Antibody recognition of a plant glycogen-binding domain protein

A tyrosine on a helix, flanked by nonpolar side chains, marked this site on an AMP-activated protein kinase glycogen-binding domain-containing protein from Poales. Its ring offered a surface to lean on, and its hydroxyl a hydrogen-bonding partner. All structures and binding changes here came from computer prediction, not laboratory measurement.

Target sequence: FSETISTAGLVHNAICMLTYRHELGMNYNFICPDLIVGSCLQLAYMFWILGYNLNEGHQLLQSKRPSFPKLEAIKLATADILTGLSKNCITLKWKNSSCSSVEISGLDIGWGQKIPLAYDEEKKAWFLERELPEGRYEYKYVVDGNWVCNEHEMKTKPNADGHVNNYIQVARDGTSDEEKAMRERLTGPDPDLTKEERLMIKEYLEQYTEQ

Starting antibody Fv, numbered sequentially along each chain: VH: EVQLVESGGGLIQPGGSLRLSCAASGLTVSDVNMSWVRQAPGKGLEWVSVIILFGLELYADSVKGRFTISRDNSKNTLYLQMNSLRAEDTAVYYCARSFLSKYSWGQGTLVTVSS VL: DIQMTQSPSSLSASVGDRVTITCQASQDVSYYLNWYQQKPGKAPKLLIYDASRLQTGVPSRFSGSGSGTDFTFTISSLQPEDIATYYCQQNLKGPWTFGQGTRLEIK

The predicted pose of the binder on its target:
């Protein structure tokens, strides 16, 4: 969070936290600055805070200089702010009983921390149950201090450094017809915000200044 | 308390250049929209330029290509570089900021363009 | 750009009169409309923001109403210190644009 009331910081944090959760996971906060293009921040500010429609703001930016903001990412973030993120419980498992410790790094806690798994004597496996907001999460097991993927769970393709992680997609659960219709409009070809919706986004952003 | 203090005004000949400064305190210039608004003697307020949050610059048609808005975040200062000045640019130039629905103005600096 | 048209351009009224100034936007500006008072030789002063909200420290005789394209500014009982020029401004999206102003004088 930003300690100062800084619209720039609030928009930056919201873009980072929300627009990349489906690709990189919400727990990659410290990676986000490399993926944020200044035009994306500019356009989100114009759309959320100023009175521009998304396509109108995009056209204005293009008229000044070529820009390639991630429009779909902004649409998804907008929908998440206005409809909220649901949480869903996931279960991760390690089926090896010959190790003395199993932990996970990644998920919603980042790569500098670890969560221990609990051993289930009946199933002879290590388990973690965790409630996560909807989104995509990358993680990796730490088994007796060794970082490994679980071959029975989904894996990423190697990144630029050759690293492979596990990942899980936490699905949205329990969407009302009203929420579904709103998300479809906001992620459609010509999203437009009502006066009330902009007020809700402004209130969402402002609530972080009280922390 | 927000304070905006303009400086750099003066008398200049047509075709000349002048740079106005707006020193800000009580806010960070990169966190808000910063604008220049001018008022010719006996006339109304005329919007001149804005630098919107994250850096988009907009200009009135009457000054496009001649004026450049900029800011120096390390000095917390907004600038208006005015080139190819004309007699009709004679005005008091105000610095203004907005944050959400709150607006503050400086006291203005006079620019006089005459031969 | 969004153009703002004020009416009337000038008016004279007596102390105690109700004064009304109108402002019309060339396109829907929602409630993003401010009213300013400017006394001779001074910077503009914000009186009303978001079409109808009174700025802190502004006397309650000042009010604003309207939304969309048509806005009204009212002084319920004119006082001698209210001699000024009044401006509307849209702040929905840039560039910021002002009405041409209304000069108010006391008879």
């Amino acid at each position: 969070f930003s300690e100062t009331i800084s619209t720039a910081g609030l928009v930056h944090n919201a873009i980072c936290m929300l627009t990349y959760r489906h690709e990189l996971g919400m727990n990659y906060n410290f990676i986000c600055p490399d993926l944020i293009v200044g035009s994306c921040l500019q356009l989100a500010y114009m759309f959320w805070i100023l009175g521009y429609n998304l396509n109108e703001g995009h056209q204005l930016l293009q008229s000044k200089r070529p820009s390639f903001p991630k429009l779909e990412a902004i649409k998804l973030a907008t929908a998440d702010i206005l409809t909220g993120l649901s949480k869903n419980c996931i279960t991760l498992k390690w089926k090896n009983s010959s190790c003395s410790s199993v932990e996970i790094s990644g998920l919603d806690i980042g790569w500098g921390q670890k969560i221990p798994l609990a051993y289930d004597e009946e199933k002879k496996a290590w388990f973690l149950e965790r409630e996560l907001p909807e989104g995509r999460y990358e993680y990796k097991y730490v088994v007796d201090g060794n970082w490994v993927c679980n071959e029975h769970e989904m894996k990423t393709k190697p990144n630029a450094d050759g690293h492979v992680n596990n990942y899980i997609q936490v699905a949205r659960d329990g969407t009302s017809d009203e929420e579904k219709a709103m998300r479809e409009r906001l992620t459609g070809p010509d999203p437009d915000l009502t006066k009330e919706e902009r007020l809700m986004i402004k209130e969402y952003l402002e609530q972080y200044t009280e922390q | 308390e927000v304070q905006l203090v303009e400086s750099g005004g003066g008398l200049i000949q047509p075709g000349g250049s002048l740079r106005l400064s707006c020193a800000a305190s009580g806010l960070t210039v990169s966190d808000v929209n910063m604008s220049w608004v001018r008022q010719a003697p006996g006339k109304g307020l005329e919007w001149v330029s804005v630098i919107i949050l994250f850096g988009l610059e907009l200009y009135a048609d009457s000054v496009k290509g001649r004026f450049t808005i900029s800011r120096d975040n390390s000095k917390n200062t907004l600038y208006l570089q005015m080139n190819s000045l004309r007699a009709e640019d004679t005005a008091v130039y105000y610095c203004a900021r907005s944050f959400l629905s709150k607006y503050s103005w400086g006291q203005g600096t006079l620019v006089t363009v005459s031969s | 750009d969004i153009q703002m048209t004020q009416s009337p351009s000038s008016l004279s009224a007596s102390v105690g009169d109700r004064v009304t100034i109108t402002c019309q936007a060339s396109q829907d500006v929602s409630y993003y409309l401010n009213w300013y008072q400017q006394k001779p030789g001074k910077a503009p002063k914000l009186l009303i923001y978001d079409a109808s909200r009174l700025q802190t420290g502004v006397p309650s005789r000042f009010s604003g109403s309207g939304s969309g394209t048509d806005f009204t500014f009212t002084i319920s009982s004119l006082q001698p210190e209210d001699i000024a020029t009044y401006y509307c401004q849209q702040n929905l999206k840039g560039p910021w644009t002002f009405g041409q102003g209304t000069r108010l004088e006391i008879k």

That tyrosine, target Y45, initially met heavy-chain N33, L53 and F54, while the light chain reached target G51, Y52, E56 and K195. Each mutant was built on and compared with the working design, the best found up to that point.

The binder bearing heavy-chain N33Q and light-chain Y32F was predicted to engage the target more tightly than the starting design. The longer amide kept the hydrogen bond to target Y45. The phenylalanine settled against target G51 and R198, where the tyrosine had only grazed I49 and R198, so shedding the hydroxyl may have let the ring sit closer. Both mutations entered the working design.

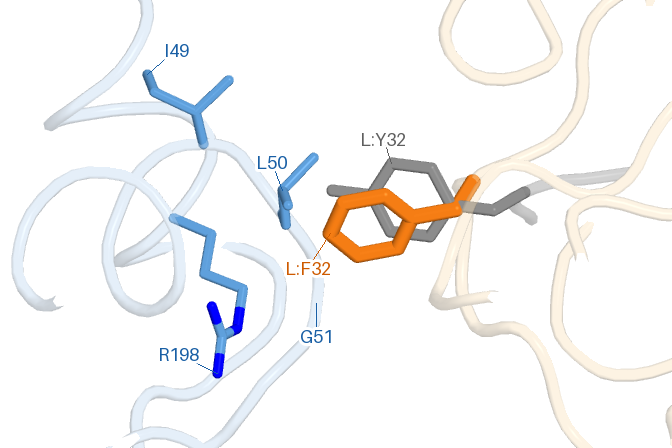
Light-chain Y32F near target I49, L50, G51 and R198, with the old side chain gray, the new one orange and target residues blue. Each close-up shows one of several predicted models, with close polar atoms joined by dashes; the text goes by what most predictions agree on, which may be fewer bonds.

With heavy-chain L56E and light-chain W96D, the predicted hold on the target loosened greatly, and the mutant was discarded. The leucine had rested on target M46 and K64, and the tryptophan on L50. No reliable pose emerged, but placing carboxylates against largely nonpolar surface was probably costly.

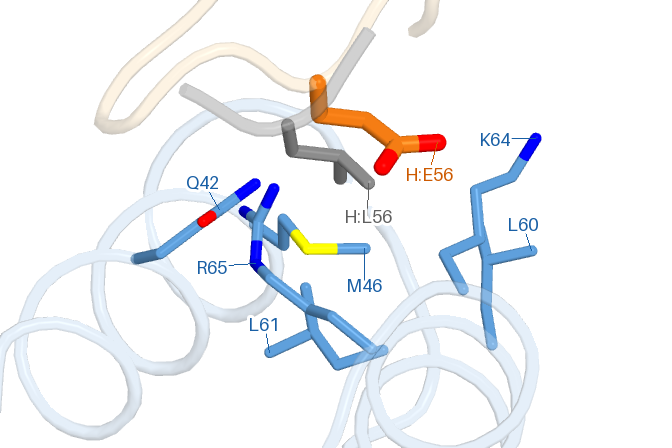
Heavy-chain L56E near target Q42, M46, L60, L61 and K64.

Heavy-chain Q33M with light-chain R53G weakened predicted binding and was not kept. The model could not place this mutant with confidence. Methionine lacked the amide that had bonded to target Y45, and glycine could not replace the arginine's salt bridges to target E203 and E206; either loss could have been responsible.

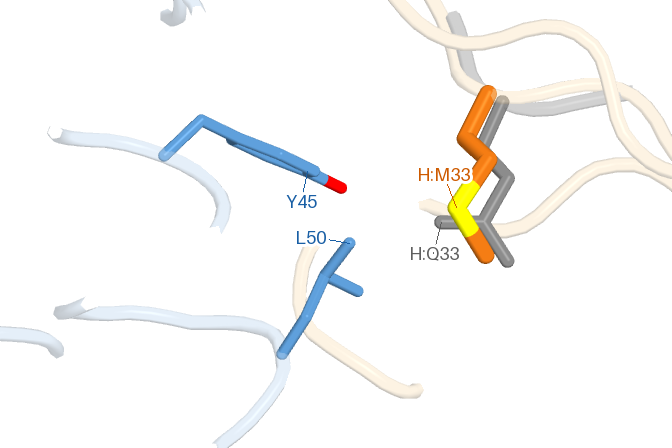
Heavy-chain Q33M near target Y45 and L50.

For the mutant with heavy-chain L53F and light-chain A51D, the interface was predicted to bind better. The leucine had touched target A8 and Y45, whereas the ring lay across L41, Q42 and Y45. The aspartate formed a salt bridge with target K195, where alanine had made no lasting contact. Both changes plausibly suited their surroundings, and the pair joined the working design.

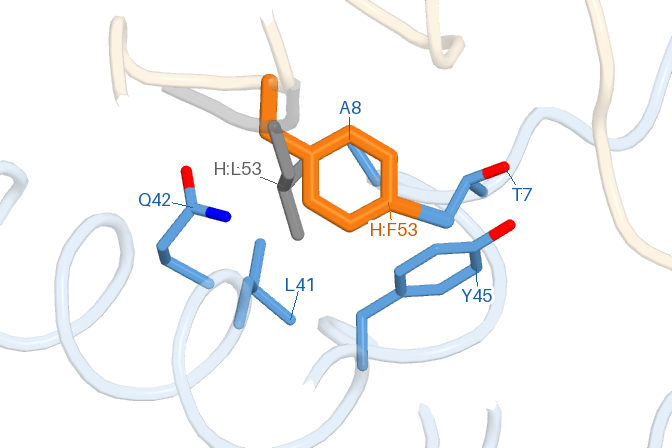
Heavy-chain L53F near target A8, L41, Q42 and Y45.

The binder bearing heavy-chain D31L and light-chain L92R was predicted to engage far less tightly than the working design, and was dropped. The new leucine still touched target A8 but lost the aspartate's hydrogen bond to S6. The arginine added a bond to the backbone of target G51, yet brought its charge close to target R198, a likely source of repulsion.

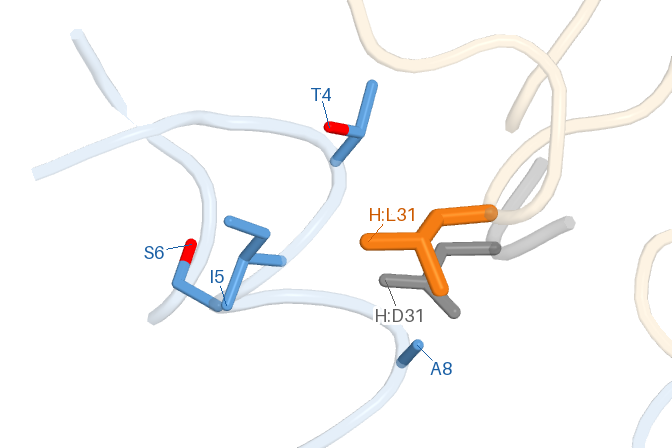
Heavy-chain D31L near target I5, S6 and A8.

With heavy-chain D31L and K102R, the modelled hold loosened sharply, and the working design stood. The pose shifted, and neither new residue kept a steady contact. The aspartate's links to target S6 and A8 disappeared, as did the lysine's hydrogen bond to the backbone of target T209. Which mutation moved the binder was unclear.

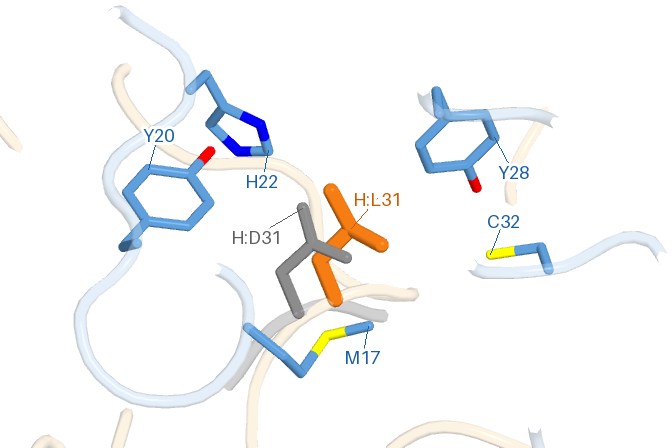
Heavy-chain D31L, with the old binder laid onto the new pose, near target M17, Y20, H22, Y28 and C32.

Heavy-chain V32E with F54G improved predicted binding. Unlike the valine, the glutamate reached the target, touching S6 and hydrogen-bonding to T7. Glycine gave up the phenylalanine's contacts with target G38, L41 and R65 and only brushed Q42, but the neighboring heavy-chain F53 gained A8, and heavy-chain D31 formed a backbone bond with that same residue. Removing a ring may have let the loops reseat, though the two effects could not be separated. Both mutations were carried forward.

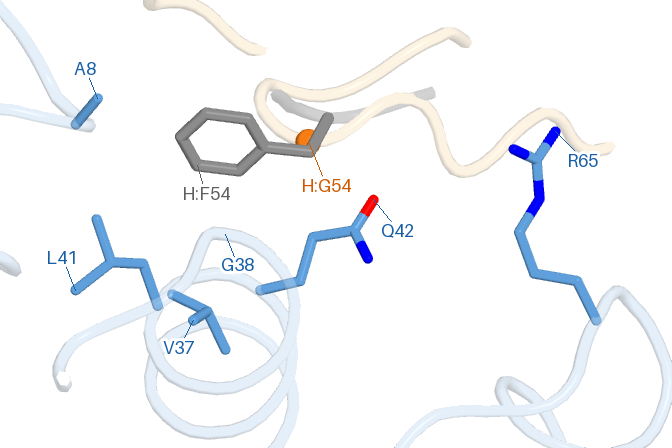
Heavy-chain F54G near target G38, L41, Q42 and R65.

For the mutant with heavy-chain L100K and light-chain L92A, the interface was predicted to bind much worse, with no trustworthy pose, and it was rejected. Heavy-chain L100 had nestled among target I49, L205 and E206, a partly nonpolar spot near K202 that probably suited lysine poorly. Light-chain L92 had only skimmed the target, though a structural role remained possible.

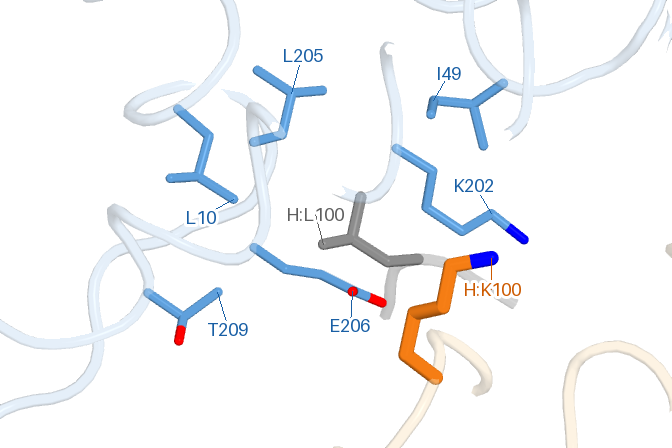
Heavy-chain L100K, laid onto the earlier design's pose, near target I49, K202, L205 and E206.

The binder bearing heavy-chain Q33Y and L100S was expected to engage far less tightly than the working design, and was set aside. Again the pose was uncertain. Tyrosine may have been too bulky to reproduce the glutamine's bond to target Y45, and serine too small and polar to cover target I49 and L205.

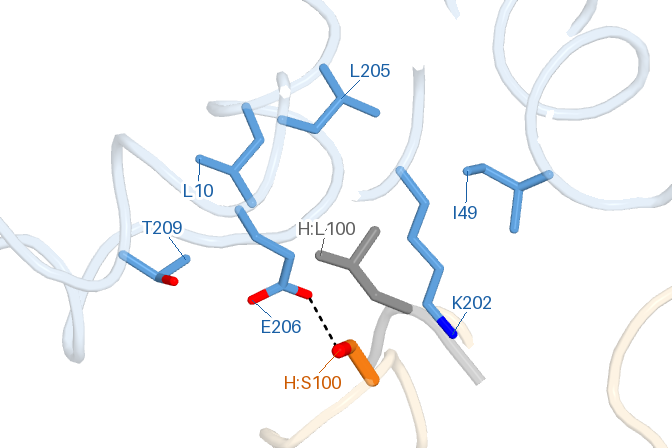
Heavy-chain L100S near target I49, L205 and E206.

With heavy-chain D31W and E57W, the predicted hold was essentially unchanged, and neither was adopted. Heavy-chain W31 preserved the contacts with target S6 and A8, including the backbone bond, so an acid seemed dispensable there. Heavy-chain W57 engaged target K64, which the glutamate had scarcely reached, but the loop lost backbone bonds to target Q42, perhaps cancelling the gain.

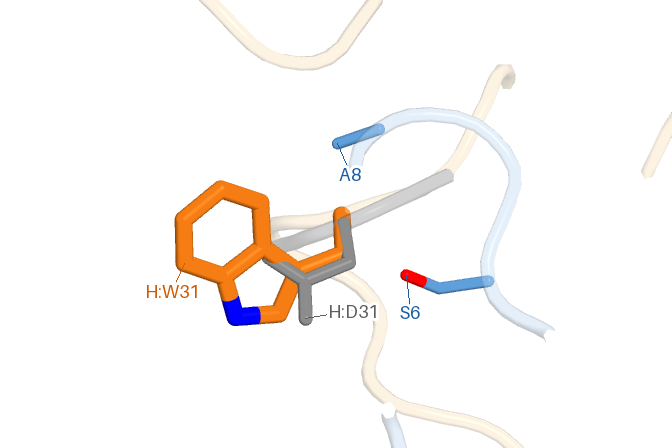
Heavy-chain D31W near target S6 and A8.

Heavy-chain D31Y with L56Y weakened predicted binding and was not retained. Heavy-chain Y31 kept the backbone bond to target A8 but lost the packing against S6 and A8. Heavy-chain Y56 gained a hydrogen bond to target Y52 while surrendering the leucine's contacts with Q42 and L61, suggesting that a ring fitted this patch less well.

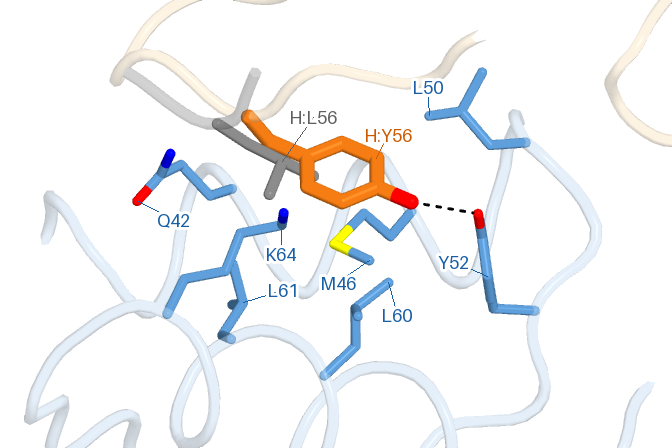
Heavy-chain L56Y near target Q42, M46, Y52, L60, L61 and K64.

For the mutant with heavy-chain G55H and S101E, the interface was predicted to bind about as before, leaving the working design in place. Histidine kept the glycine's backbone bond to target Q42 and leaned on R65. Glutamate traded the serine's hydrogen bond to target K202 for contact with I49, and the salt bridge from light-chain K93 to target E56 lapsed. Gains and losses apparently balanced.

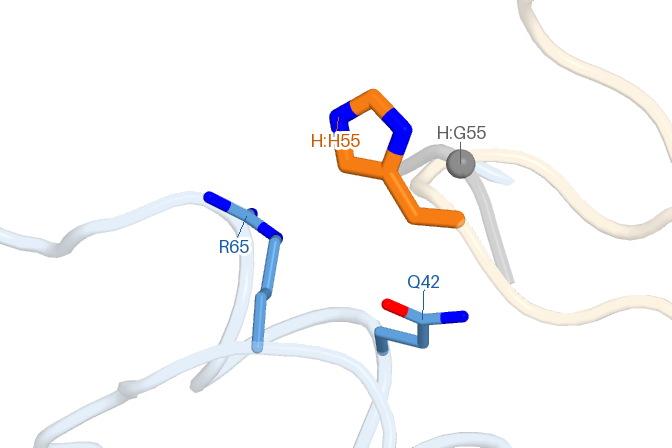
Heavy-chain G55H near target Q42 and R65.

The binder bearing heavy-chain F53W and G55D was predicted to engage less tightly than the working design, and was discarded. Tryptophan retained target T7, A8 and Y45 but exchanged L41 for Q42. Aspartate lost the glycine's backbone bond to target Q42, and the one from heavy-chain L56 also vanished. The larger ring or the new charge may have unsettled the loop.

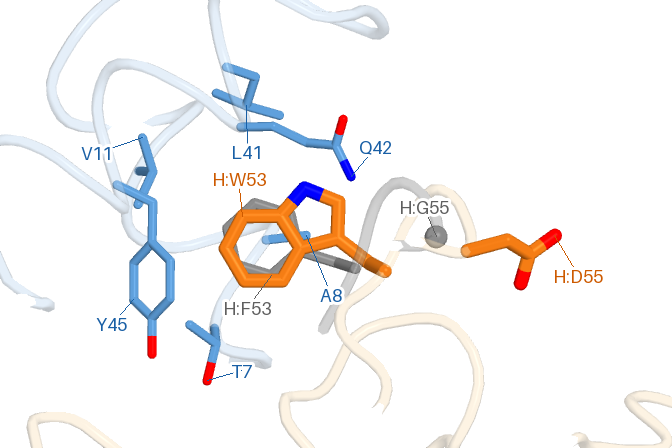
Heavy-chain F53W and G55D near target T7, A8, L41, Q42 and Y45.

With heavy-chain F53L and L100V, the computed hold loosened, so the pair was dropped. Leucine kept all the phenylalanine's partners and added target V11, so its contacts did not explain the decline. The shorter valine stayed by target E206 and met K202 but left I49 and L205, making lost nonpolar contact the likelier cause.

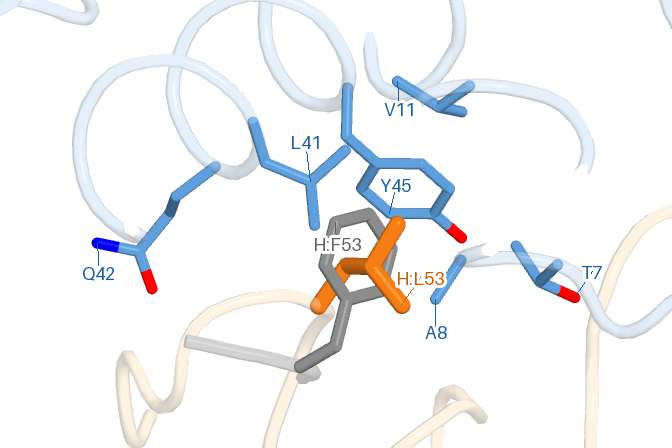
Heavy-chain F53L near target T7, A8, V11, L41 and Y45.

Heavy-chain G55N with light-chain D28E had no clear effect on predicted binding and was not carried forward. Asparagine lost the glycine's bond to target Q42, but the backbones of heavy-chain F53 and G54 took up that role. The longer light-chain acid turned a simple contact with target K195 into a salt bridge, without evident net benefit.

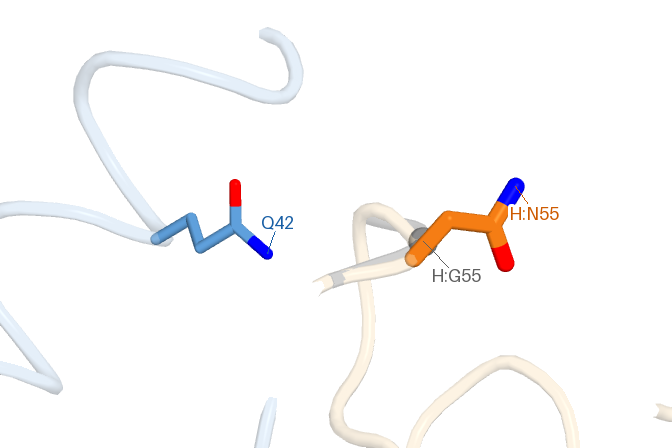
Heavy-chain G55N near target Q42.

For the mutant with heavy-chain D31F and Q33E, the interface was predicted to bind much as before, and the working design remained. Phenylalanine kept the contact with target S6 and the backbone bond to A8. Glutamate met target Y45 just as glutamine had, suggesting that a hydrogen-bond acceptor of this length served whether charged or neutral.

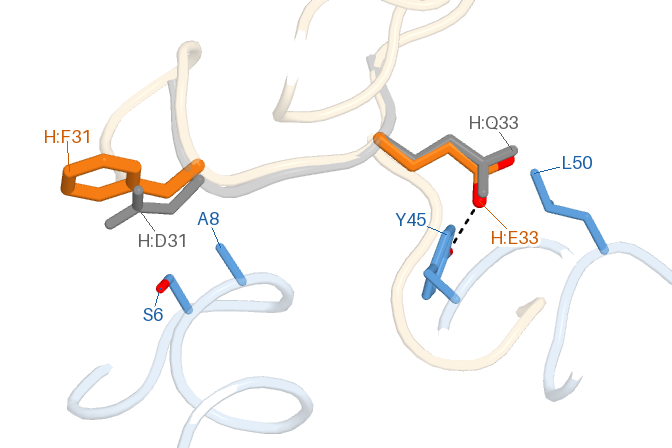
Heavy-chain D31F and Q33E near target S6, A8, Y45 and L50.

The best design overall combined heavy-chain V32E, N33Q, L53F and F54G with light-chain Y32F and A51D. It was predicted to bind far better than the starting design, although its modelled interface was only moderately confident, and the salt bridge from light-chain D51 did not persist in it.

Final design: VH: EVQLVESGGGLIQPGGSLRLSCAASGLTVSDEQMSWVRQAPGKGLEWVSVIIFGGLELYADSVKGRFTISRDNSKNTLYLQMNSLRAEDTAVYYCARSFLSKYSWGQGTLVTVSS VL: DIQMTQSPSSLSASVGDRVTITCQASQDVSYFLNWYQQKPGKAPKLLIYDDSRLQTGVPSRFSGSGSGTDFTFTISSLQPEDIATYYCQQNLKGPWTFGQGTRLEIK

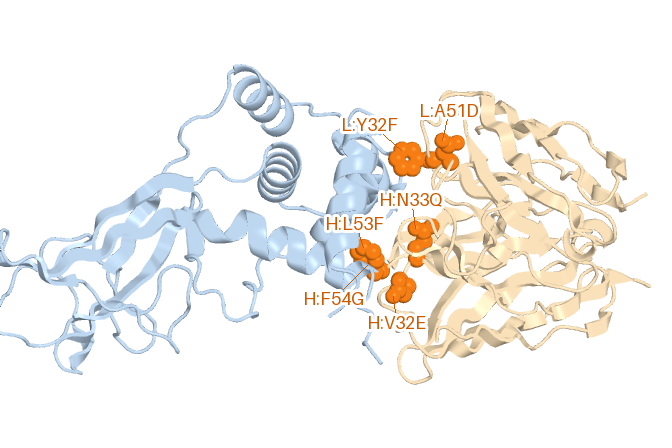
The final complex, with the target pale blue, the binder pale orange and side chains that differ from the start as orange spheres.

Because mutations came in pairs, each preference was an inference. Around target Y45, the predictions favored glutamine or glutamate at heavy-chain 33 and phenylalanine at heavy-chain 53, with glycine beside it and backbone bonds to target Q42. They favored leucine at heavy-chain 56, against target M46, L60 and L61, and at heavy-chain 100, against target I49 and L205. The preferred design also set heavy-chain E32 by target T7, light-chain F32 by target R198, light-chain W96 on target L50 and light-chain R53 by target E203 and E206.

Heavy-chain 31 accepted tryptophan or phenylalanine, and heavy-chain 55 histidine or asparagine, without predicted gain. The predictions disfavored mutants that put charge on the nonpolar patches, shrank heavy-chain L100, removed the hydrogen bond to target Y45, carried leucine at heavy-chain 31 or replaced light-chain L92 with arginine or alanine.